A proline set within a strand, where prolines are uncommon, was the most distinctive residue of the site on heat shock protein Hsp15 from Rhodobacterales. Replacements were tried in a nanobody directed at this site, each candidate being made from the best so far, the working design. All structures and binding outcomes came from computation, and none was measured in an experiment.

Target sequence: MARRAKKGGGTAAPNQNGSPDEDTDSPDSCRIDKWLFYTRFFKTRSLATEMITKGRLRINGQRQPKPGHAVRPGDTLTFPMAKETRVIRVGSIATRRGPAAEAQSHYTDLAPPPDATLSPLE

Starting nanobody: QVKLEESGGGLVQAGGSLRLSCAASERISDSYLVAWFRQAPGAEREFVAVIRLGSGSTYYADSVKGRFTISRDNAKVTVYLQMNNLKREDTAVYFCAVLSQVFSDDYGDLIAYWGQGTQVTVSS

Modelled complex:
């Protein structure tokens, strides 16, 4: 649903630029909780946020408990999932939660689960 | 509880080789990952290589592919990082980590056992 639909019907650029409380995603960074949701590692953004605030995420080997921390291409993420530890290199910044193939195009899995026939959501 | 000790660092000329060892105090479970990370002065710690102990599958950062090889002994007590064709950019403290997951579907914790690090210095 479009919020403030009247303020820029076909052009939203002025309000998207420089807003301090708005999403400030760029081609080279976004919030790590959004990225993990968009790339389908977590079914909801809240689940990603909870994992991060509980200190379960490491970025480049160091704990990062702030879900709004910016992630960038080249970062290595280490975090637990249901049955396996994931080690993920960020390739690009996802801008939406798309299909599984699109999600997978944004990262390299550096330690794929040993059960390679299993895909959680394919 | 696993305790880790890295060794094999030192000073080497560019183009040279070093072999790092990560010795565990006990056999490491087949389900665990063992990784090498490195940290240059003033930089963030970065991923280097990982091995899944059960399968022996290995994965590398792009910056070290073709030059570094991670391996394990058959007793799964020692993990190695063979570093060939070293460059000045490889200068860092190298840390090994055993990455284990506590199996809790709601609160799976990633427990990392870290060594103290071993210095690698590559001179021109």
């Amino acid at each position: 649903m479009a919020r403030r639909a009247k303020k820029g019907g076909g052009t939203a650029a002025p309000n998207q630029n420089g807003s301090p409380d708005e999403d400030t995603d760029s081609p080279d960074s976004c919030r790590i909780d959004k990225w993990l949701f968009y790339t389908r590692f977590f079914k909801t953004r809240s689940l990603a946020t909870e994992m991060i605030t509980k200190g379960r995420l490491r970025i480049n080997g160091q704990r990062q408990p702030k879900p709004g921390h910016a992630v960038r291409p080249g970062d290595t993420l280490t975090f637990p999932m249901a049955k396996e530890t994931r080690v993920i290199r960020v390739g690009s910044i996802a801008t939406r939660r798309g299909p599984a193939a699109e999600a997978q195009s944004h990262y390299t899995d550096l330690a794929p689960p040993p059960d390679a026939t299993l895909s959680p959501l394919e | 509880q696993v305790k880790l000790e890295e060794s094999g660092g030192g000073l080497v000329q560019a183009g040279g080789s070093l072999r790092l060892s990560c010795a565990a105090s006990e056999r490491i479970s087949d389900s665990y990952l063992v990784a090498w990370f490195r940290q240059a002065p003033g930089a963030e710690r970065e991923f280097v290589a990982v091995i899944r102990l059960g399968s022996g599958s290995t994965y590398y950062a792009d910056s070290v592919k073709g030059r570094f090889t991670i391996s394990r002994d058959n007793a799964k007590v020692t993990v190695y990082l063979q570093m060939n064709n070293l460059k000045r950019e490889d200068t860092a403290v190298y840390f090994c980590a055993v990455l284990s997951q506590v199996f809790s579907d709601d609160y799976g914790d990633l427990i990392a056992y870290w060594g103290q690090g071993t210095q690698v210095t590559v001179s021109s």

That proline was target P80. Numbering ran sequentially along each chain, without an antibody scheme.

## Candidate 1: position 101

The first replacement was Q to L at position 101 in CDR3. The glutamine lay against target P80 and hydrogen-bonded to target M81 and T85. The change was predicted to be advantageous and was kept. Leucine rested against target K83 and E84, whose side-chain carbons may have offered enough nonpolar surface to repay the lost hydrogen bonds.

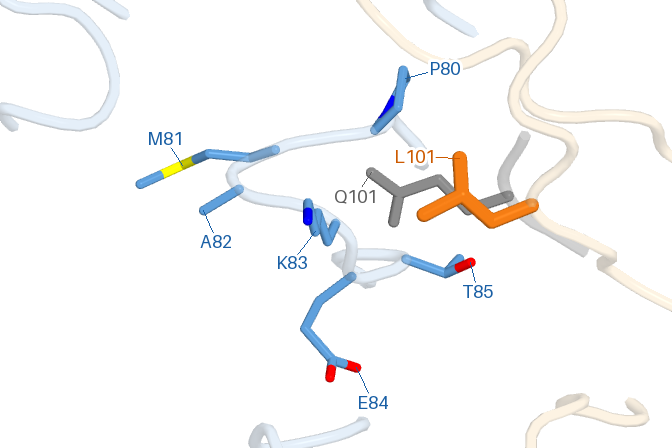
Q to L at position 101, with the old side chain gray, the new one orange and target residues P80 to T85 blue. Here and below, any dashes link polar atoms that lie close in one sampled model; only those that persist from model to model count as bonds in the text.

## Candidate 2: position 108

G to P at position 108 altered a CDR3 residue whose backbone hydrogen-bonded to target R56. Predicted to be advantageous, it entered the working design. Proline preserved that bond and added contact with target P80, and its ring may also have steadied the loop.

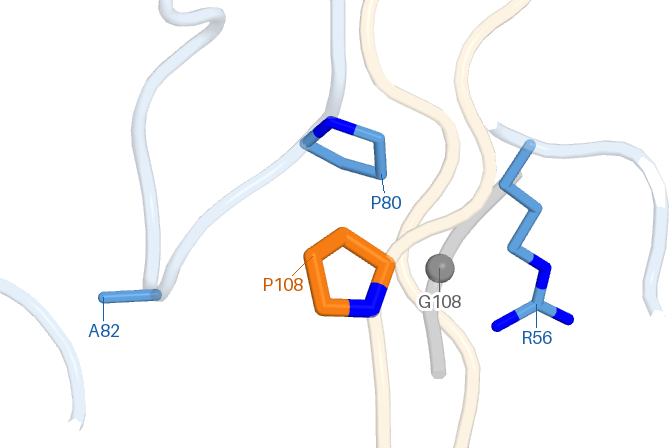
G to P at position 108, with target R56, P80 and A82.

## Candidate 3: position 33

In CDR1, L to I at position 33 reshaped a side chain touching target T85 and A111. The replacement was predicted to be damaging, so leucine stayed. Isoleucine kept target T85 but exchanged A111 for V87, suggesting that branching nearer the backbone fitted this spot less well.

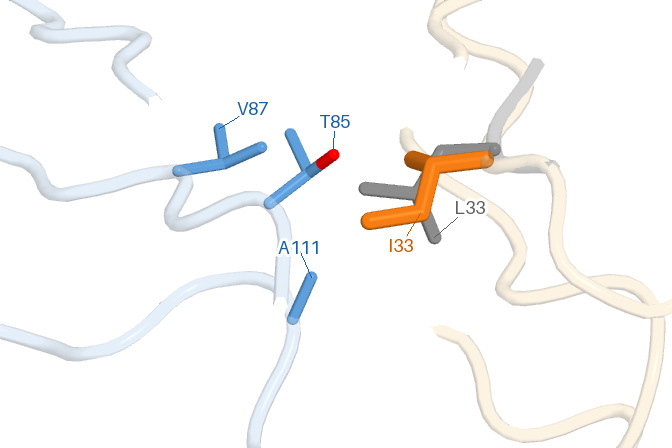
L to I at position 33, with target T85, V87 and A111.

## Candidate 4: positions 99 and 107

Two CDR3 replacements came together, L to F at position 99 and Y to K at position 107. The leucine only grazed target T78 and V87, while the tyrosine lay against target M51 and R56. The pair was predicted to be damaging and was dropped. Phenylalanine met target T78, but lysine found no lasting partner. Losing the tyrosine's packing was a plausible cause, although this candidate could not separate the two effects.

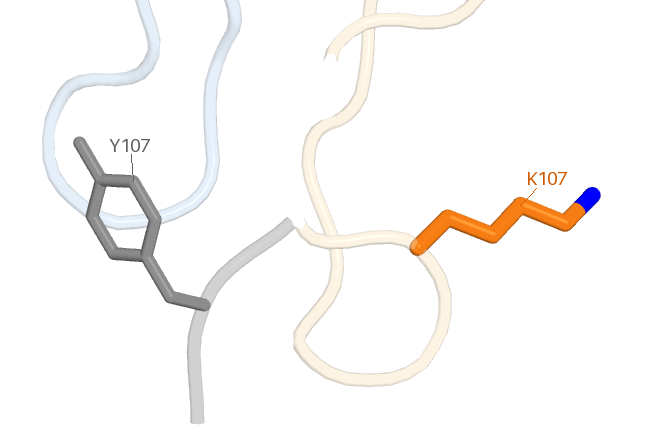
Y to K at position 107, with the old binder overlaid on the new pose and no target residue near enough to draw.

## Candidate 5: position 52

R to F at position 52 changed a CDR2 residue that formed a salt bridge with target E84, hydrogen-bonded to the target backbone at A111 and P112, and touched target P114. This was predicted to be severely damaging, and arginine was retained. The complex could not be modelled reliably, leaving the new contacts unknown. Presumably a ring with neither charge nor hydrogen-bond donors could not stand in for arginine.

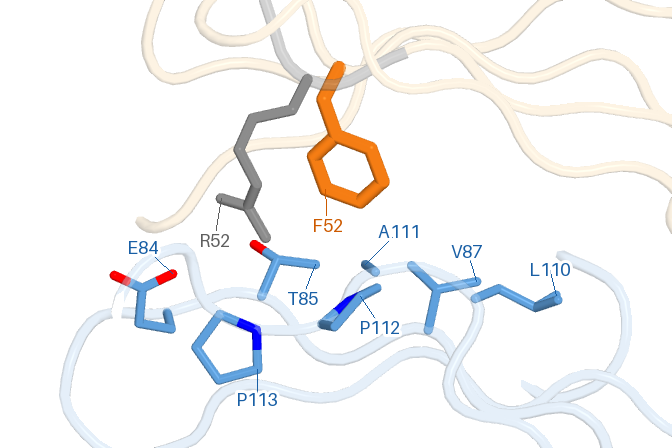
R to F at position 52, with target residues including E84, A111 and P112.

## Candidate 6: position 59

The CDR2 replacement Y to L at position 59 involved a ring resting on target L110, A111 and P112. It was predicted to be highly damaging and was discarded. No trustworthy placement of the binder emerged, but the smaller leucine may have been unable to cover this target loop as the flat ring had.

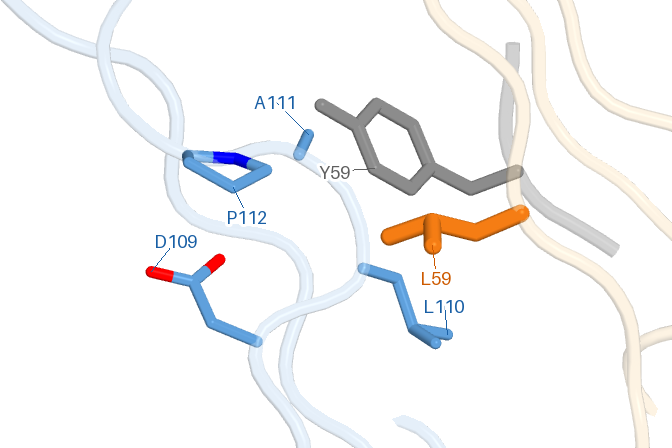
Y to L at position 59, with target D109 to P112.

## Candidate 7: position 112

A to S at position 112 added a hydroxyl to the CDR3 side chain touching target R58. The effect was predicted to be strongly damaging, and alanine remained. Serine kept the contact and gained a hydrogen bond to that arginine, so its own interactions did not explain the result. Binder Y107 and P108 both lost packing against the target, which suggested a wider disturbance of the loop.

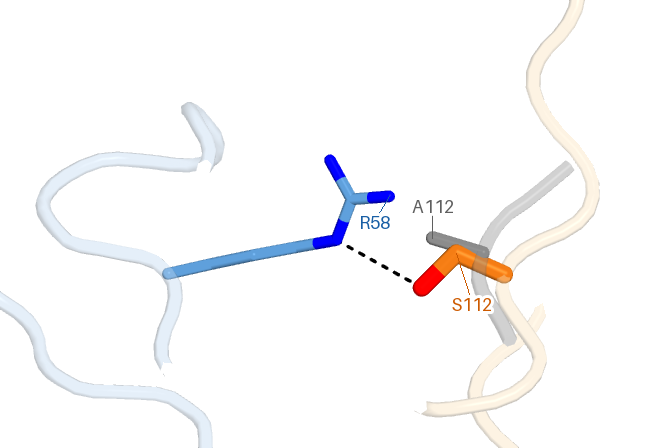
A to S at position 112, with target R58.

## Candidate 8: position 107

Y to R at position 107 exchanged the CDR3 ring that lay on target M51 and R56. Predicted to be very damaging, it was set aside. Arginine made no persistent contact, and binder P108 lost its packing with target P80. Like lysine earlier, it probably suffered from lacking the ring and bringing positive charge toward target R56.

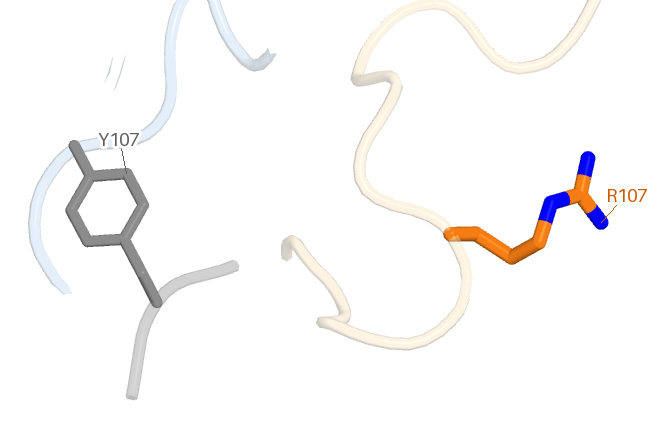
Y to R at position 107, with the old binder superposed on the new pose and no target residue within drawing range.

## Candidate 9: position 112

A to D at position 112 put a carboxylate where alanine had touched target R58. This was predicted to be strongly advantageous, and the candidate became the working design. Aspartate formed a salt bridge with that arginine, while binder F47, L99 and L101 gained contacts with target V87, T78 and T85, respectively. Given the result with serine, the benefit probably came from complementary charge rather than polarity alone.

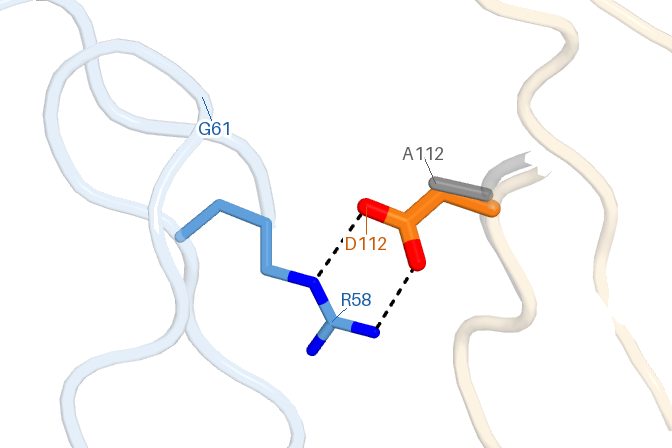
A to D at position 112, with target R58 and G61.

## Candidate 10: position 57

S to T at position 57 enlarged a CDR2 residue that had no stable contact with the target. It was predicted to be tolerated, with essentially no change, and was not adopted. Threonine also stayed clear of the target, which probably explained the indifference.

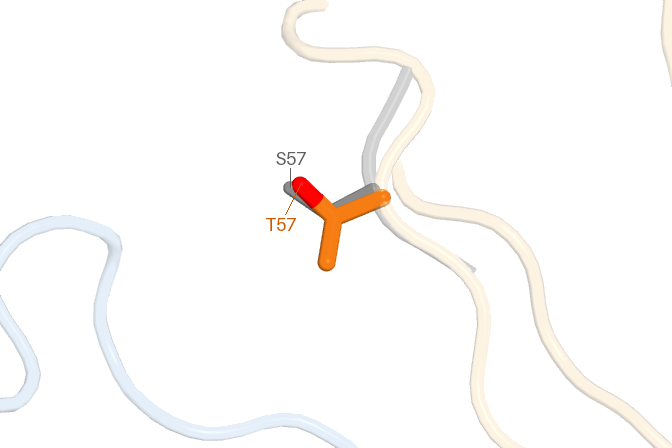
S to T at position 57, with no target residue close enough to show.

## Candidate 11: positions 108 and 110

This candidate combined P to Q at position 108 with L to I at position 110, both in CDR3. The proline touched target P80 and A82, and the leucine touched target R58, T78 and P80. Together they were predicted to be advantageous, and both were carried forward.

Glutamine lay against target P80 and M81 and hydrogen-bonded to the backbone of target K83. Isoleucine kept the leucine's partners, added target F79 and T85, and bonded through its own backbone to target R58. Either the broader packing or the added hydrogen bonding could have helped, and neither replacement was tested alone.

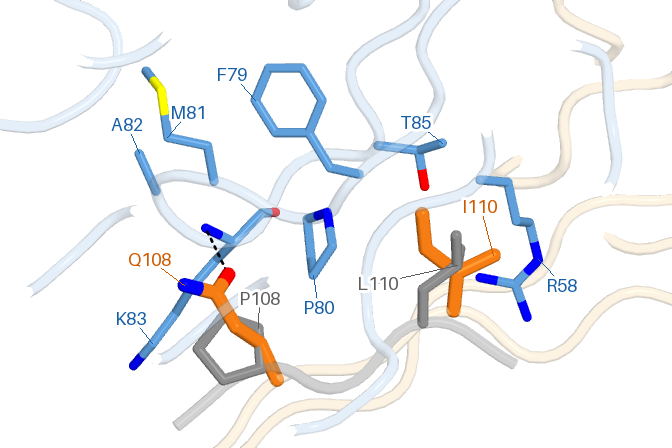
P to Q at position 108 and L to I at position 110, with target residues including R58, F79, P80 and K83.

## Candidate 12: positions 59 and 112

Y to W at position 59 accompanied D to L at position 112. The tyrosine rested on target L110 and P112, and the aspartate was paired with target R58. The combination was predicted to be damaging and was not kept. Tryptophan held the tyrosine's contacts and added target A111, while leucine touched target R58 without a salt bridge. The lost charge pair seemed the likelier cause, though a cost from the larger ring could not be excluded.

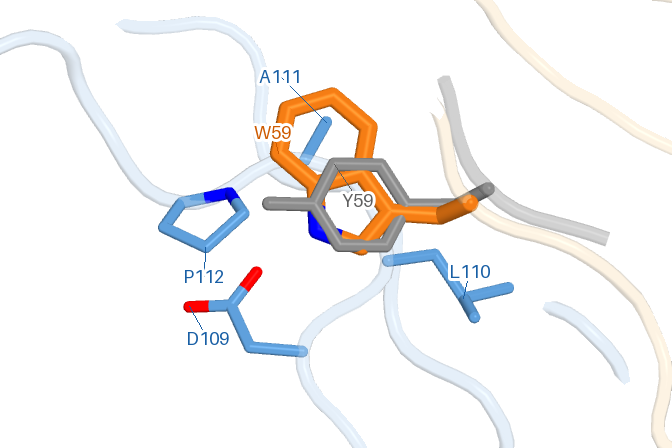
Y to W at position 59, with target D109 to P112.

## Candidate 13: position 99

L to F at position 99 was now made alone, with the leucine touching target T85. The replacement was predicted to be tolerated but neutral, so the working design stood. Phenylalanine contacted target T78 instead, apparently trading one threonine surface for another of similar value.

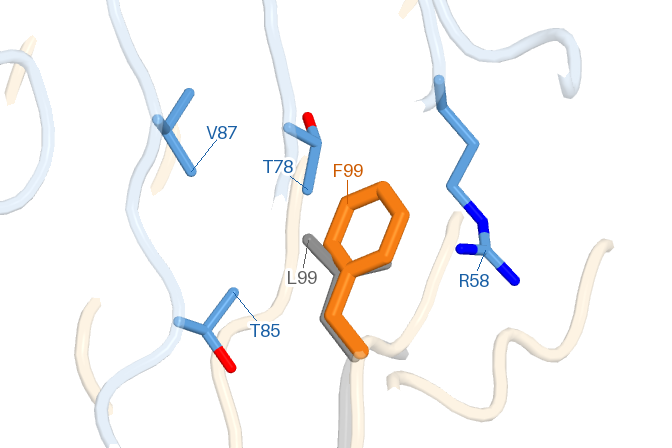
L to F at position 99, with target R58, T78, T85 and V87.

## Candidate 14: positions 99 and 109

L to F at position 99 was next joined by D to R at position 109, also in CDR3. The leucine touched target T85, and the aspartate formed a salt bridge with target R56. This pairing was predicted to be damaging, and neither replacement was retained. Phenylalanine again met target T78, while the new arginine lay against target R56 with no salt bridge. Because phenylalanine alone had been neutral, the charge reversal was the probable cause.

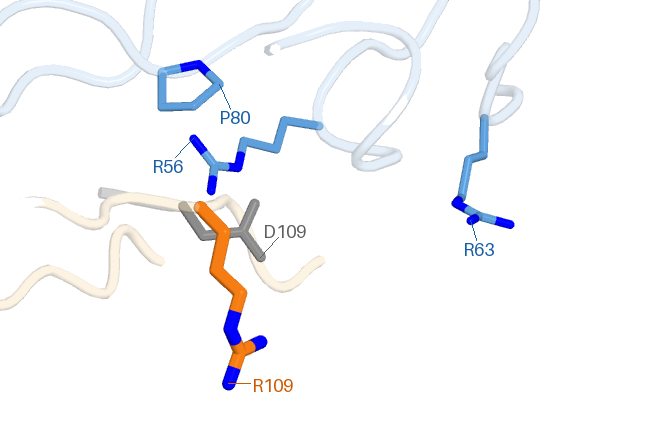
D to R at position 109, with target R56, R63 and P80.

## Candidate 15: position 100

S to E at position 100 introduced an acid at a CDR3 site lacking any consistent target contact. It was predicted to be tolerated, making no appreciable difference, and serine stayed. Glutamate likewise found no partner, suggesting that added negative charge needed a basic residue within reach to be useful. A new salt bridge between binder D109 and target R63 brought no evident net gain.

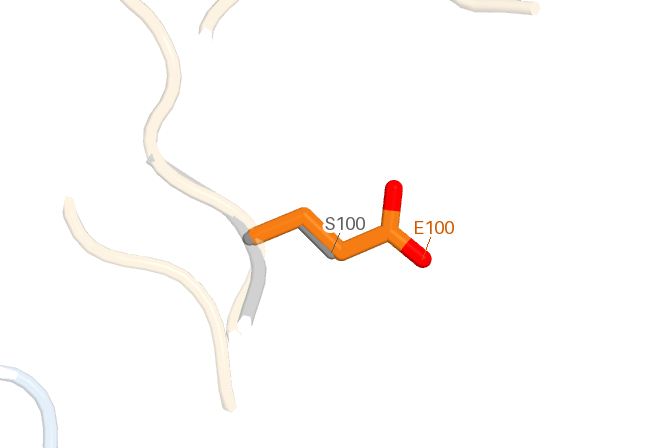
S to E at position 100, with the old binder laid over the new pose and no target residue near enough to appear.

## What the site favored

Candidate 11 was the best design overall and was predicted to bind far better than the starting nanobody, with a confidently modelled interface. It carried L101, Q108, I110 and D112, the glutamine having superseded the earlier proline.

Final nanobody: QVKLEESGGGLVQAGGSLRLSCAASERISDSYLVAWFRQAPGAEREFVAVIRLGSGSTYYADSVKGRFTISRDNAKVTVYLQMNNLKREDTAVYFCAVLSLVFSDDYQDIIDYWGQGTQVTVSS

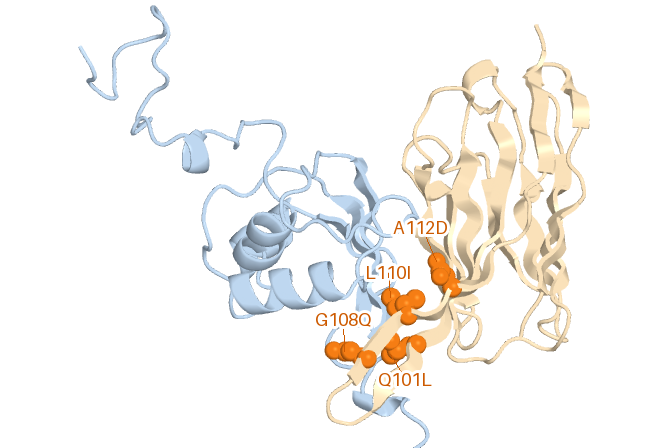
The whole final complex, with the target pale blue, the binder pale orange and side chains differing from the start as orange spheres.

The predictions favored a CDR3 that placed acids directly against the target's arginines, with binder D109 at target R56 and binder D112 at target R58. Around these, they favored nonpolar packing by binder L101 and the aromatic Y107, and the pair Q108 and I110 around target P80. Outside CDR3, they preferred leucine at position 33, an arginine at position 52 to engage target E84 and the backbone of A111 and P112, and a tyrosine at position 59 against that same target loop. Framework contacts from binder F37, F47, D62 and W114 went untested.

Binder positions 57, 99 and 100 accepted the replacements tried without benefit. The predictions argued against positive charge at positions 107 and 109, serine at 112, isoleucine at 33, and giving up either the arginine at 52 or the aromatic ring at 59.